# Fitting a nanobody to a CHCH domain-containing protein

The surface this nanobody covers is mostly helical, with valine, methionine and aromatic side chains interspersed with charged ones. It belongs to a CHCH domain-containing protein from Hexapoda.

Target sequence: MSAVEQDPVELMLKKTGCIELHYKVQECIAETGDWRMCQDKVKEFKACMQNYVDQQTKKYANVK

Starting nanobody: EVQLVESGGGLVQPGGSLRLSCAASGFTDGFEIYSWVRQAPGKGLEWVAVILLLNGGSDYVDSVKGRFTISRDNAKKSLYLQMNSLRAEDTAVYYCARMMYTVATRRFSIDVRGQGTLVTVSS

A model of the two together, with the target as the first chain:
């Protein structure tokens, strides 16, 4: 599959459960032109991604 | 702007291993998403692996899961692709790429990529 039919970044973000929060951050940045205007959305996205990473770590039990 | 330089490619027998490196001129923040993509002879680009710099969240195309590992070293501003159990179908030019989100299309696309590093897997 090429990148046209399914975006690999979109697929990864969907698996995390955080894709909607990522869209909210990106839409806020597009509207404001400044990340700093979007701090609450950024914090929510970071927390969601951290939860995903924590779940992956538990699943693999500190291998390596 | 960001510049990417791939290295580590070469000729290897099936079942062998290689480690690709990508030197970036700068990582900026946790929102950057980088990927390894490859182009086999006569084919289009295929994504191989993707990583979010924020916390290392990553994913792979099914054909390389369990064999390839993407990683990053934010201090050295580098990305890596560890390739194990290589097969002939892994033969390609491998590119490190920064992914950029376009709100209007709601898609990620390659913003910047390097010159590529050739991996040849042959018996």
């Amino acid at each position: 599959m090429s990148a046209v039919e399914q975006d690999p970044v979109e697929l990864m973000l969907k698996k995390t459960g955080c894709i909607e929060l990522h869209y909210k951050v990106q839409e806020c940045i597009a509207e404001t032109g400044d990340w700093r205007m979007c701090q609450d959305k950024v914090k929510e996205f970071k927390a969601c991604m951290q939860n995903y990473v924590d779940q992956q770590t538990k699943k693999y039990a500190n291998v390596k | 702007e960001v510049q990417l330089v791939e290295s580590g490619g070469g000729l290897v027998q099936p079942g062998g291993s290689l480690r690709l490196s990508c030197a970036a001129s700068g990582f900026t923040d946790g929102f950057e998403i980088y990927s390894w993509v490859r182009q086999a002879p006569g084919k289009g680009l295929e994504w191989v692996a993707v990583i979010l710099l924020l916390n290392g969240g990553s994913d792979y195309v099914d054909s390389v899961k369990g064999r390839f590992t993407i990683s990053r070293d934010n201090a050295k501003k580098s990305l890596y692709l560890q390739m194990n159990s290589l097969r002939a179908e892994d033969t390609a030019v491998y590119y490190c790429a920064r992914m950029m989100y376009t709100v209007a299309t709601r898609r990620f696309s390659i913003d910047v990529r390097g010159q590529g590093t050739l991996v040849t897997v042959s018996s």

All structures and effects on binding here are computed predictions, not measurements. Numbering is sequential along each chain, and CDR1 to CDR3 are the nanobody's binding loops. Each candidate makes substitutions in the running best, initially the starting nanobody.

## Candidate 1

Problem: CDR2's Leu54 rests on target Phe45 and Lys46. In CDR3, Arg107 grazes target Asp7, while Phe108 contacts Asp7, Val9, Leu13 and His22. What do Leu54→Tyr, Arg107→His and Phe108→Leu do?

Solution: The modelled interaction gets weaker. No reliable binding arrangement emerges, and no single substitution can be blamed.

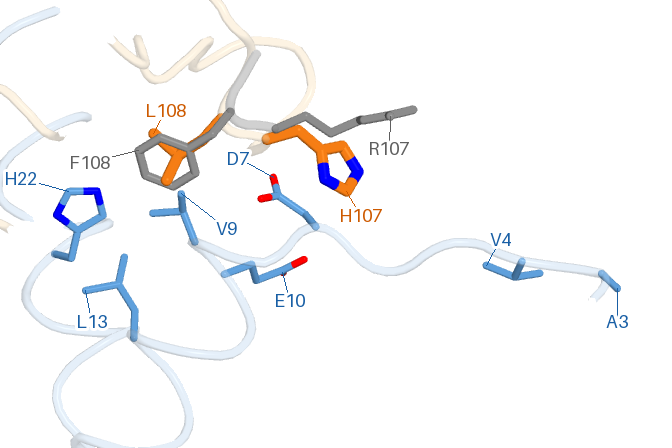
Phe108→Leu and Arg107→His near target Asp7, Val9 and His22, with old side chains gray, new ones orange and target residues blue. Each close-up shows one of several predicted models, with close polar atoms joined by dashes; only those that persist from model to model count as bonds in the text.

## Candidate 2

Problem: Phe108 lies against target Val9, Leu13 and His22 and makes a backbone hydrogen bond with Asp7. How does Phe108→Ile fare alone?

Solution: It is predicted to be deleterious. Its contacts are uncertain, but isoleucine's branch beside the backbone may fit poorly here.

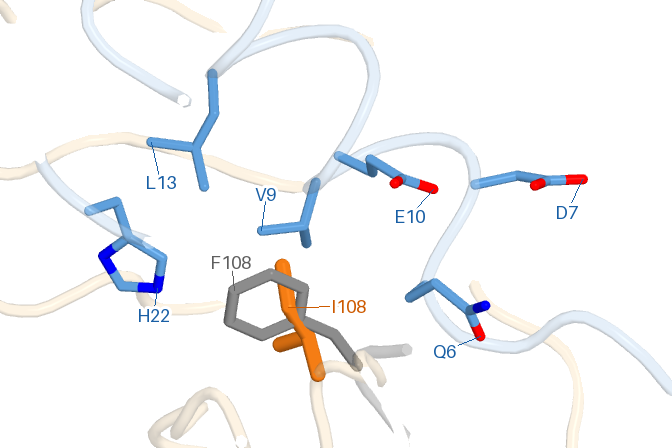
Phe108→Ile beside target Asp7, Val9, Leu13 and His22.

## Candidate 3

Problem: CDR2's Leu52 contacts target Phe45 and Met49. CDR3's Val103 skims target Gln26 and Ala30, and Arg107 skims Asp7. What follows from Leu52→Phe, Val103→Leu and Arg107→Tyr?

Solution: The set is predicted to be neutral and is not kept. The nanobody sits differently, with Phe52 on target Met49, Tyr52 and Val53, Leu103 on Trp35, and Tyr107 grazing Gln26. The new packing may merely replace the old.

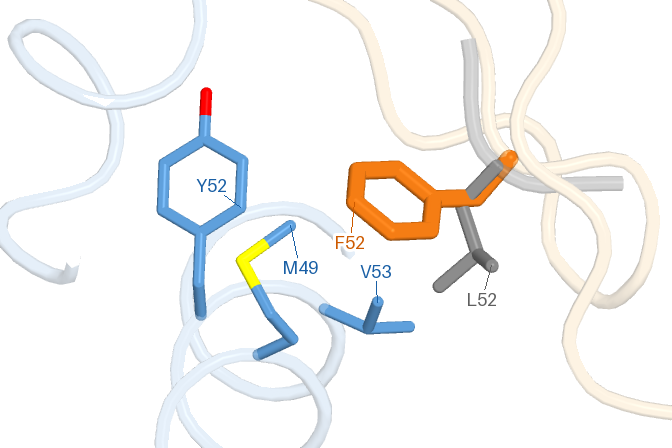
Leu52→Phe near target Met49, Tyr52 and Val53, with the old binder overlaid on the new pose.

## Candidate 4

Problem: CDR1's Phe31 sits among target Val25, Trp35, Val42 and Phe45. What does Phe31→Leu do?

Solution: Predicted binding holds steady, so Phe31 stays. Leucine keeps target Val42 and Phe45 but trades Val25 and Trp35 for Lys46, while contacts shift elsewhere. A smaller hydrophobic side chain apparently suffices.

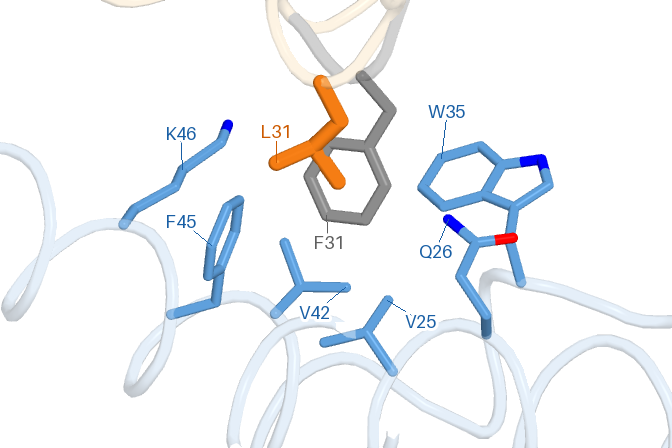
Phe31→Leu among target Val25, Trp35, Val42, Phe45 and Lys46.

## Candidate 5

Problem: Phe31 and Phe108 cover largely nonpolar target patches, and Arg107 brushes target Asp7. What comes of Phe31→Glu, Arg107→Met and Phe108→Lys?

Solution: Together they are predicted to be deleterious, with no dependable placement. Burying charges could be costly, though neither is tested alone.

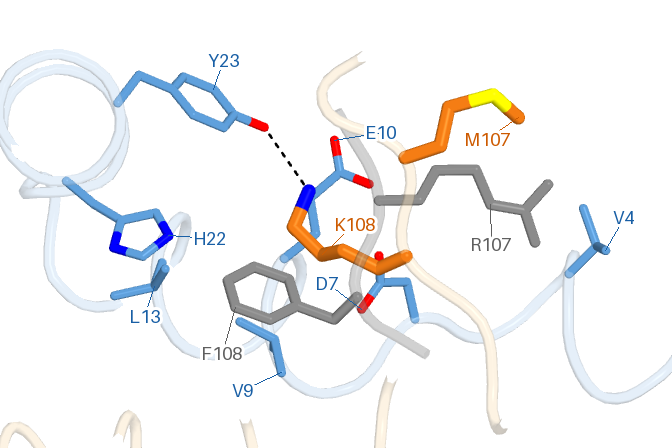
Phe108→Lys and Arg107→Met near target Asp7, Val9 and Leu13.

## Candidate 6

Problem: In CDR2, Leu52 touches target Phe45 and Met49, Gly57 grazes Met12 and Val53, and Asp59 contacts Met12 and forms a salt bridge with Lys15. How do Leu52→Phe, Gly57→Arg and Asp59→Ser fare?

Solution: The modelled interaction weakens. Its geometry is unresolved, so the removed salt bridge and arginine's charged bulk are only possible causes.

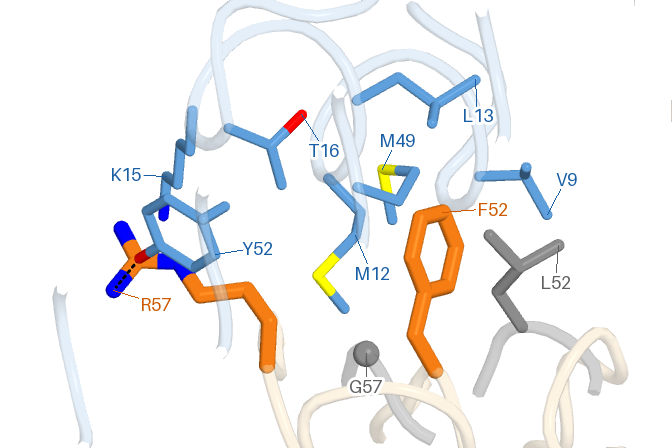
Leu52→Phe and Gly57→Arg near target Met12, Lys15 and Met49.

## Candidate 7

Problem: Phe31 occupies the patch around target Phe45, CDR1's Ile33 touches target Val9, and Arg107 skims Asp7. What happens with Phe31→Tyr, Ile33→Leu and Arg107→Ala?

Solution: This combination is predicted to be deleterious. There are no trustworthy contacts to explain why.

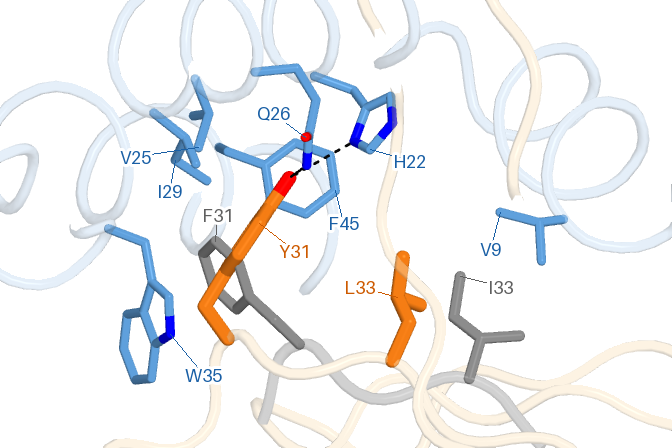
Phe31→Tyr and Ile33→Leu near target Val9, Val25, Trp35 and Phe45.

## Candidate 8

Problem: Ile33 leans on target Val9. What is the effect of Ile33→Val alone?

Solution: It is predicted to be neutral, and the running best stands. Valine still reaches target Val9, which may be enough, although binder Phe108 loses touch with target Leu13.

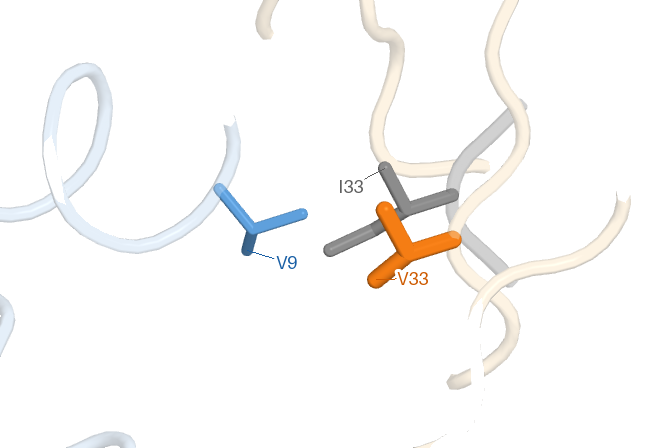
Ile33→Val beside target Val9.

## Candidate 9

Problem: Phe31 lies near target Phe45. CDR2's Asn55 touches target Met49 and Val53, hydrogen-bonding to the Met49 backbone, and CDR3's Arg106 pairs with target Glu27. What do Phe31→Leu, Asn55→Leu and Arg106→Tyr do?

Solution: The modelled interaction is about as strong, and none is kept. The placement is too uncertain to show whether anything replaces the polar contacts.

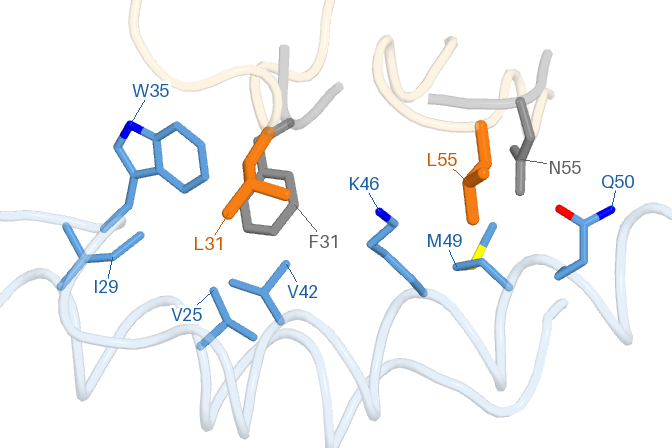
Phe31→Leu and Asn55→Leu near target Trp35, Val42 and Met49.

## Candidate 10

Problem: CDR1's Asp29 grazes target Trp35, Ile33 touches Val9, and Phe108 contacts Asp7, Val9, Leu13 and His22. How do Asp29→Asn, Ile33→Val and Phe108→Asn fare?

Solution: The modelled interaction gets stronger, making this the running best. Asn29 settles against target Trp35, Val33 adds Met12, and binder Val103 meets target Glu27. Asn108 gives up target Leu13 and His22 but adds a hydrogen bond to Asp7 alongside the backbone one. An amide plausibly suits that acidic neighbour, though the credit cannot be divided.

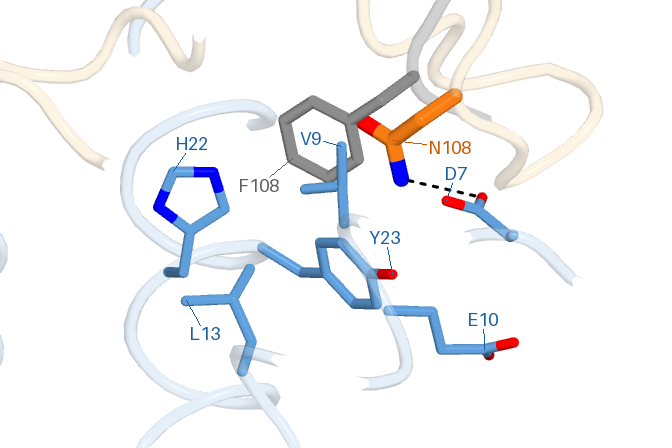
Phe108→Asn near target Asp7, Val9, Leu13 and His22.

## Candidate 11

Problem: In CDR3, Arg106 now forms a salt bridge with target Glu20, Arg107 brushes Asp7, and Ile110 has no consistent target contact. What follows from Arg106→Pro, Arg107→Trp and Ile110→Val?

Solution: They are predicted to be strongly deleterious, leaving no credible arrangement. Proline cannot form the salt bridge and might distort the loop, but its effect is not isolated.

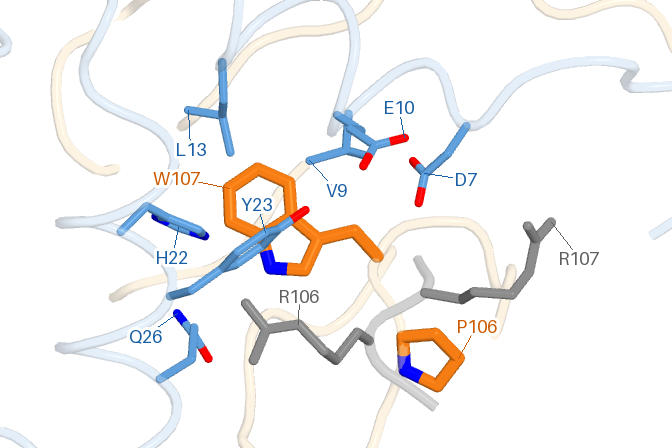
Arg106→Pro and Arg107→Trp overlaid on the earlier design's pose, near target Asp7, His22 and Tyr23.

## Candidate 12

Problem: CDR2's Val50 rests on target Pro8 and Met12, Arg107 skims Asp7, and Ile110 lacks a steady partner. What do Val50→Tyr, Arg107→Asp and Ile110→Thr do?

Solution: The modelled interaction gets much weaker, and its geometry is unclear. Tyrosine may crowd the interface, or aspartate may repel target Asp7. As in candidate 11, altering position 110 might also disturb CDR3.

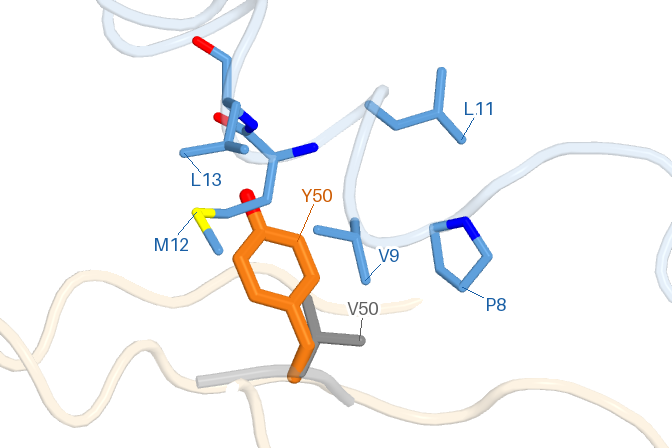
Val50→Tyr overlaid on the earlier design's pose, near target Pro8 and Met12.

## Candidate 13

Problem: Asn29 touches target Trp35, Leu52 contacts Phe45 and Met49, and Gly57 grazes Met12. What comes of Asn29→Gln, Leu52→Phe and Gly57→Asn?

Solution: The predicted effect is neutral, so the running best stands. Phe52 adds target Met12, Leu13 and His22, and Asn57 reaches Met49. However, Gln29 only skims Trp35, and binder Val33 loses its contacts. Gains and losses may cancel.

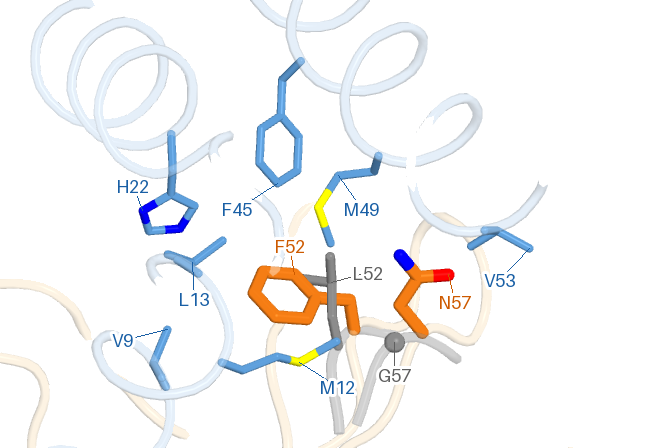
Leu52→Phe and Gly57→Asn near target Met12, His22, Phe45 and Met49.

## Candidate 14

Problem: CDR1's Gly30 makes no consistent target contact. How does Gly30→Asp fare?

Solution: It is predicted to be beneficial and is carried forward. Asp30 forms a salt bridge with target Lys46. This charge pairing is the likely reason, although packing also shifts, with binder Phe31 gaining target Ile29 and binder Leu54 trading target Phe45 for Met49.

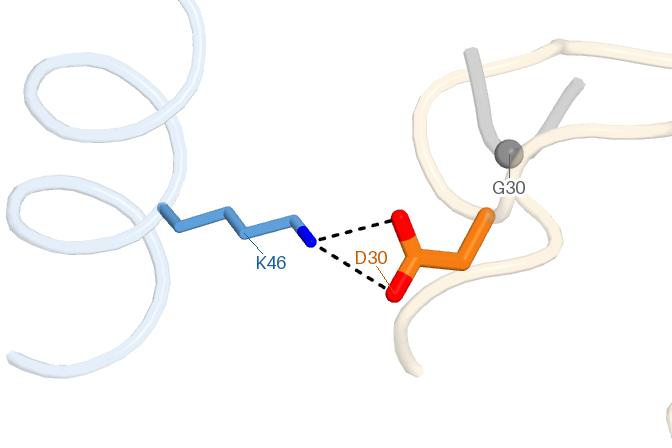
Gly30→Asp beside target Lys46.

## Candidate 15

Problem: Asn29 touches target Trp35. Phe31 contacts target Val25, Ile29, Val42 and Phe45, and CDR3's Tyr101 lies on target Tyr23, Gln26 and Glu27. What happens with Asn29→Ser, Phe31→Ile and Tyr101→Arg?

Solution: Predicted binding is little changed, and the set is not kept. Ser29 loses contact, while Ile31 retains only target Phe45 and a backbone hydrogen bond with His22. Arg101 touches target Tyr23 and makes a backbone hydrogen bond with Gln26, perhaps offsetting lost packing.

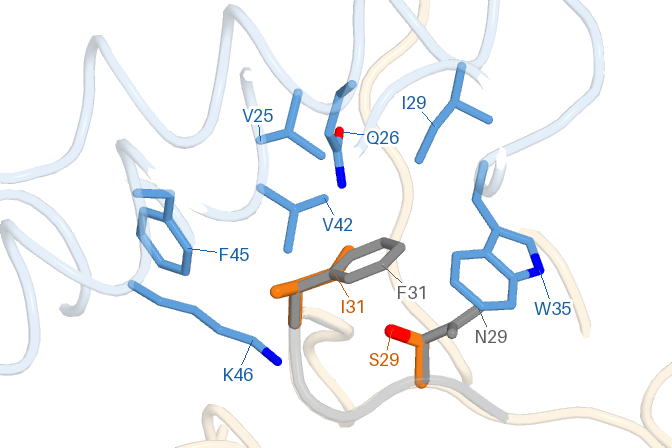
Phe31→Ile and Asn29→Ser near target Val25, Trp35 and Phe45.

## Candidate 16

Problem: Gly57 grazes target Met12, while CDR3's Thr102 and Ala104 lack steady target contacts. What do Gly57→Val, Thr102→Ile and Ala104→Arg do?

Solution: The modelled interaction strengthens, and all three are kept. Val57 nestles against target Met12, Met49 and Tyr52, and binder Asn55 gains contact with target Val53. Ile102 and Arg104 find no steady partner, so valine's hydrophobic packing is a plausible cause, though untested alone.

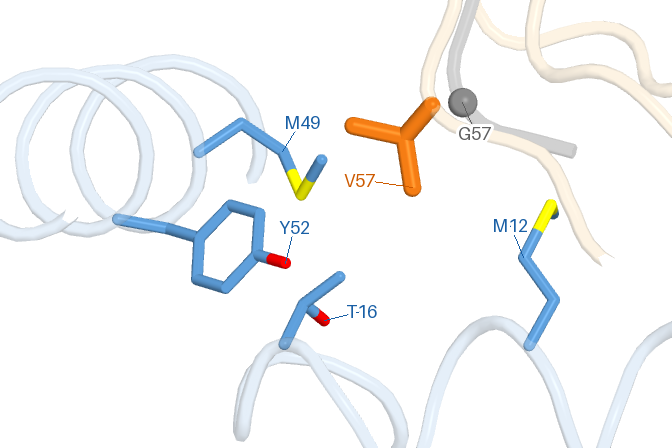
Gly57→Val near target Met12, Met49 and Tyr52.

## What the predictions favor

Candidate 16 is the overall best, with a modelled interaction far stronger than at the start and an interface predicted with moderate confidence. It carries Asp29→Asn, Gly30→Asp, Ile33→Val, Gly57→Val, Thr102→Ile, Ala104→Arg and Phe108→Asn.

Final nanobody: EVQLVESGGGLVQPGGSLRLSCAASGFTNDFEVYSWVRQAPGKGLEWVAVILLLNGVSDYVDSVKGRFTISRDNAKKSLYLQMNSLRAEDTAVYYCARMMYIVRTRRNSIDVRGQGTLVTVSS

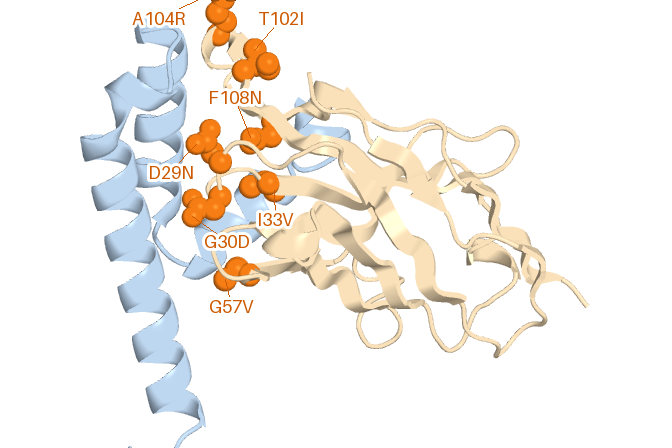
The final complex, with the target pale blue, the binder pale orange and side chains that differ from the start as orange spheres.

The predictions favor a hydrophobic centre. Binder Phe31 covers target Val25, Ile29, Val42 and Phe45, though leucine is tolerated there. Binder Val33, Trp47, Val50 and Met99 share the patch of target Pro8, Val9 and Met12, while binder Leu52, Leu54 and Val57 surround target Met49. Binder Tyr101 rests on target Tyr23 and Gln26.

Around this centre, they favor matched polar partners: aspartate at binder position 30 facing target Lys46, the only gain isolated to one substitution, and probably asparagine at 108 facing target Asp7.

They disfavor isoleucine at 108. Less certainly, since these come in combinations, they discourage charges at binder positions 31, 57 and 108, tyrosine at 50, and changing 107 and 110 together. Extra bulk at 52 brings no predicted gain in any combination tried.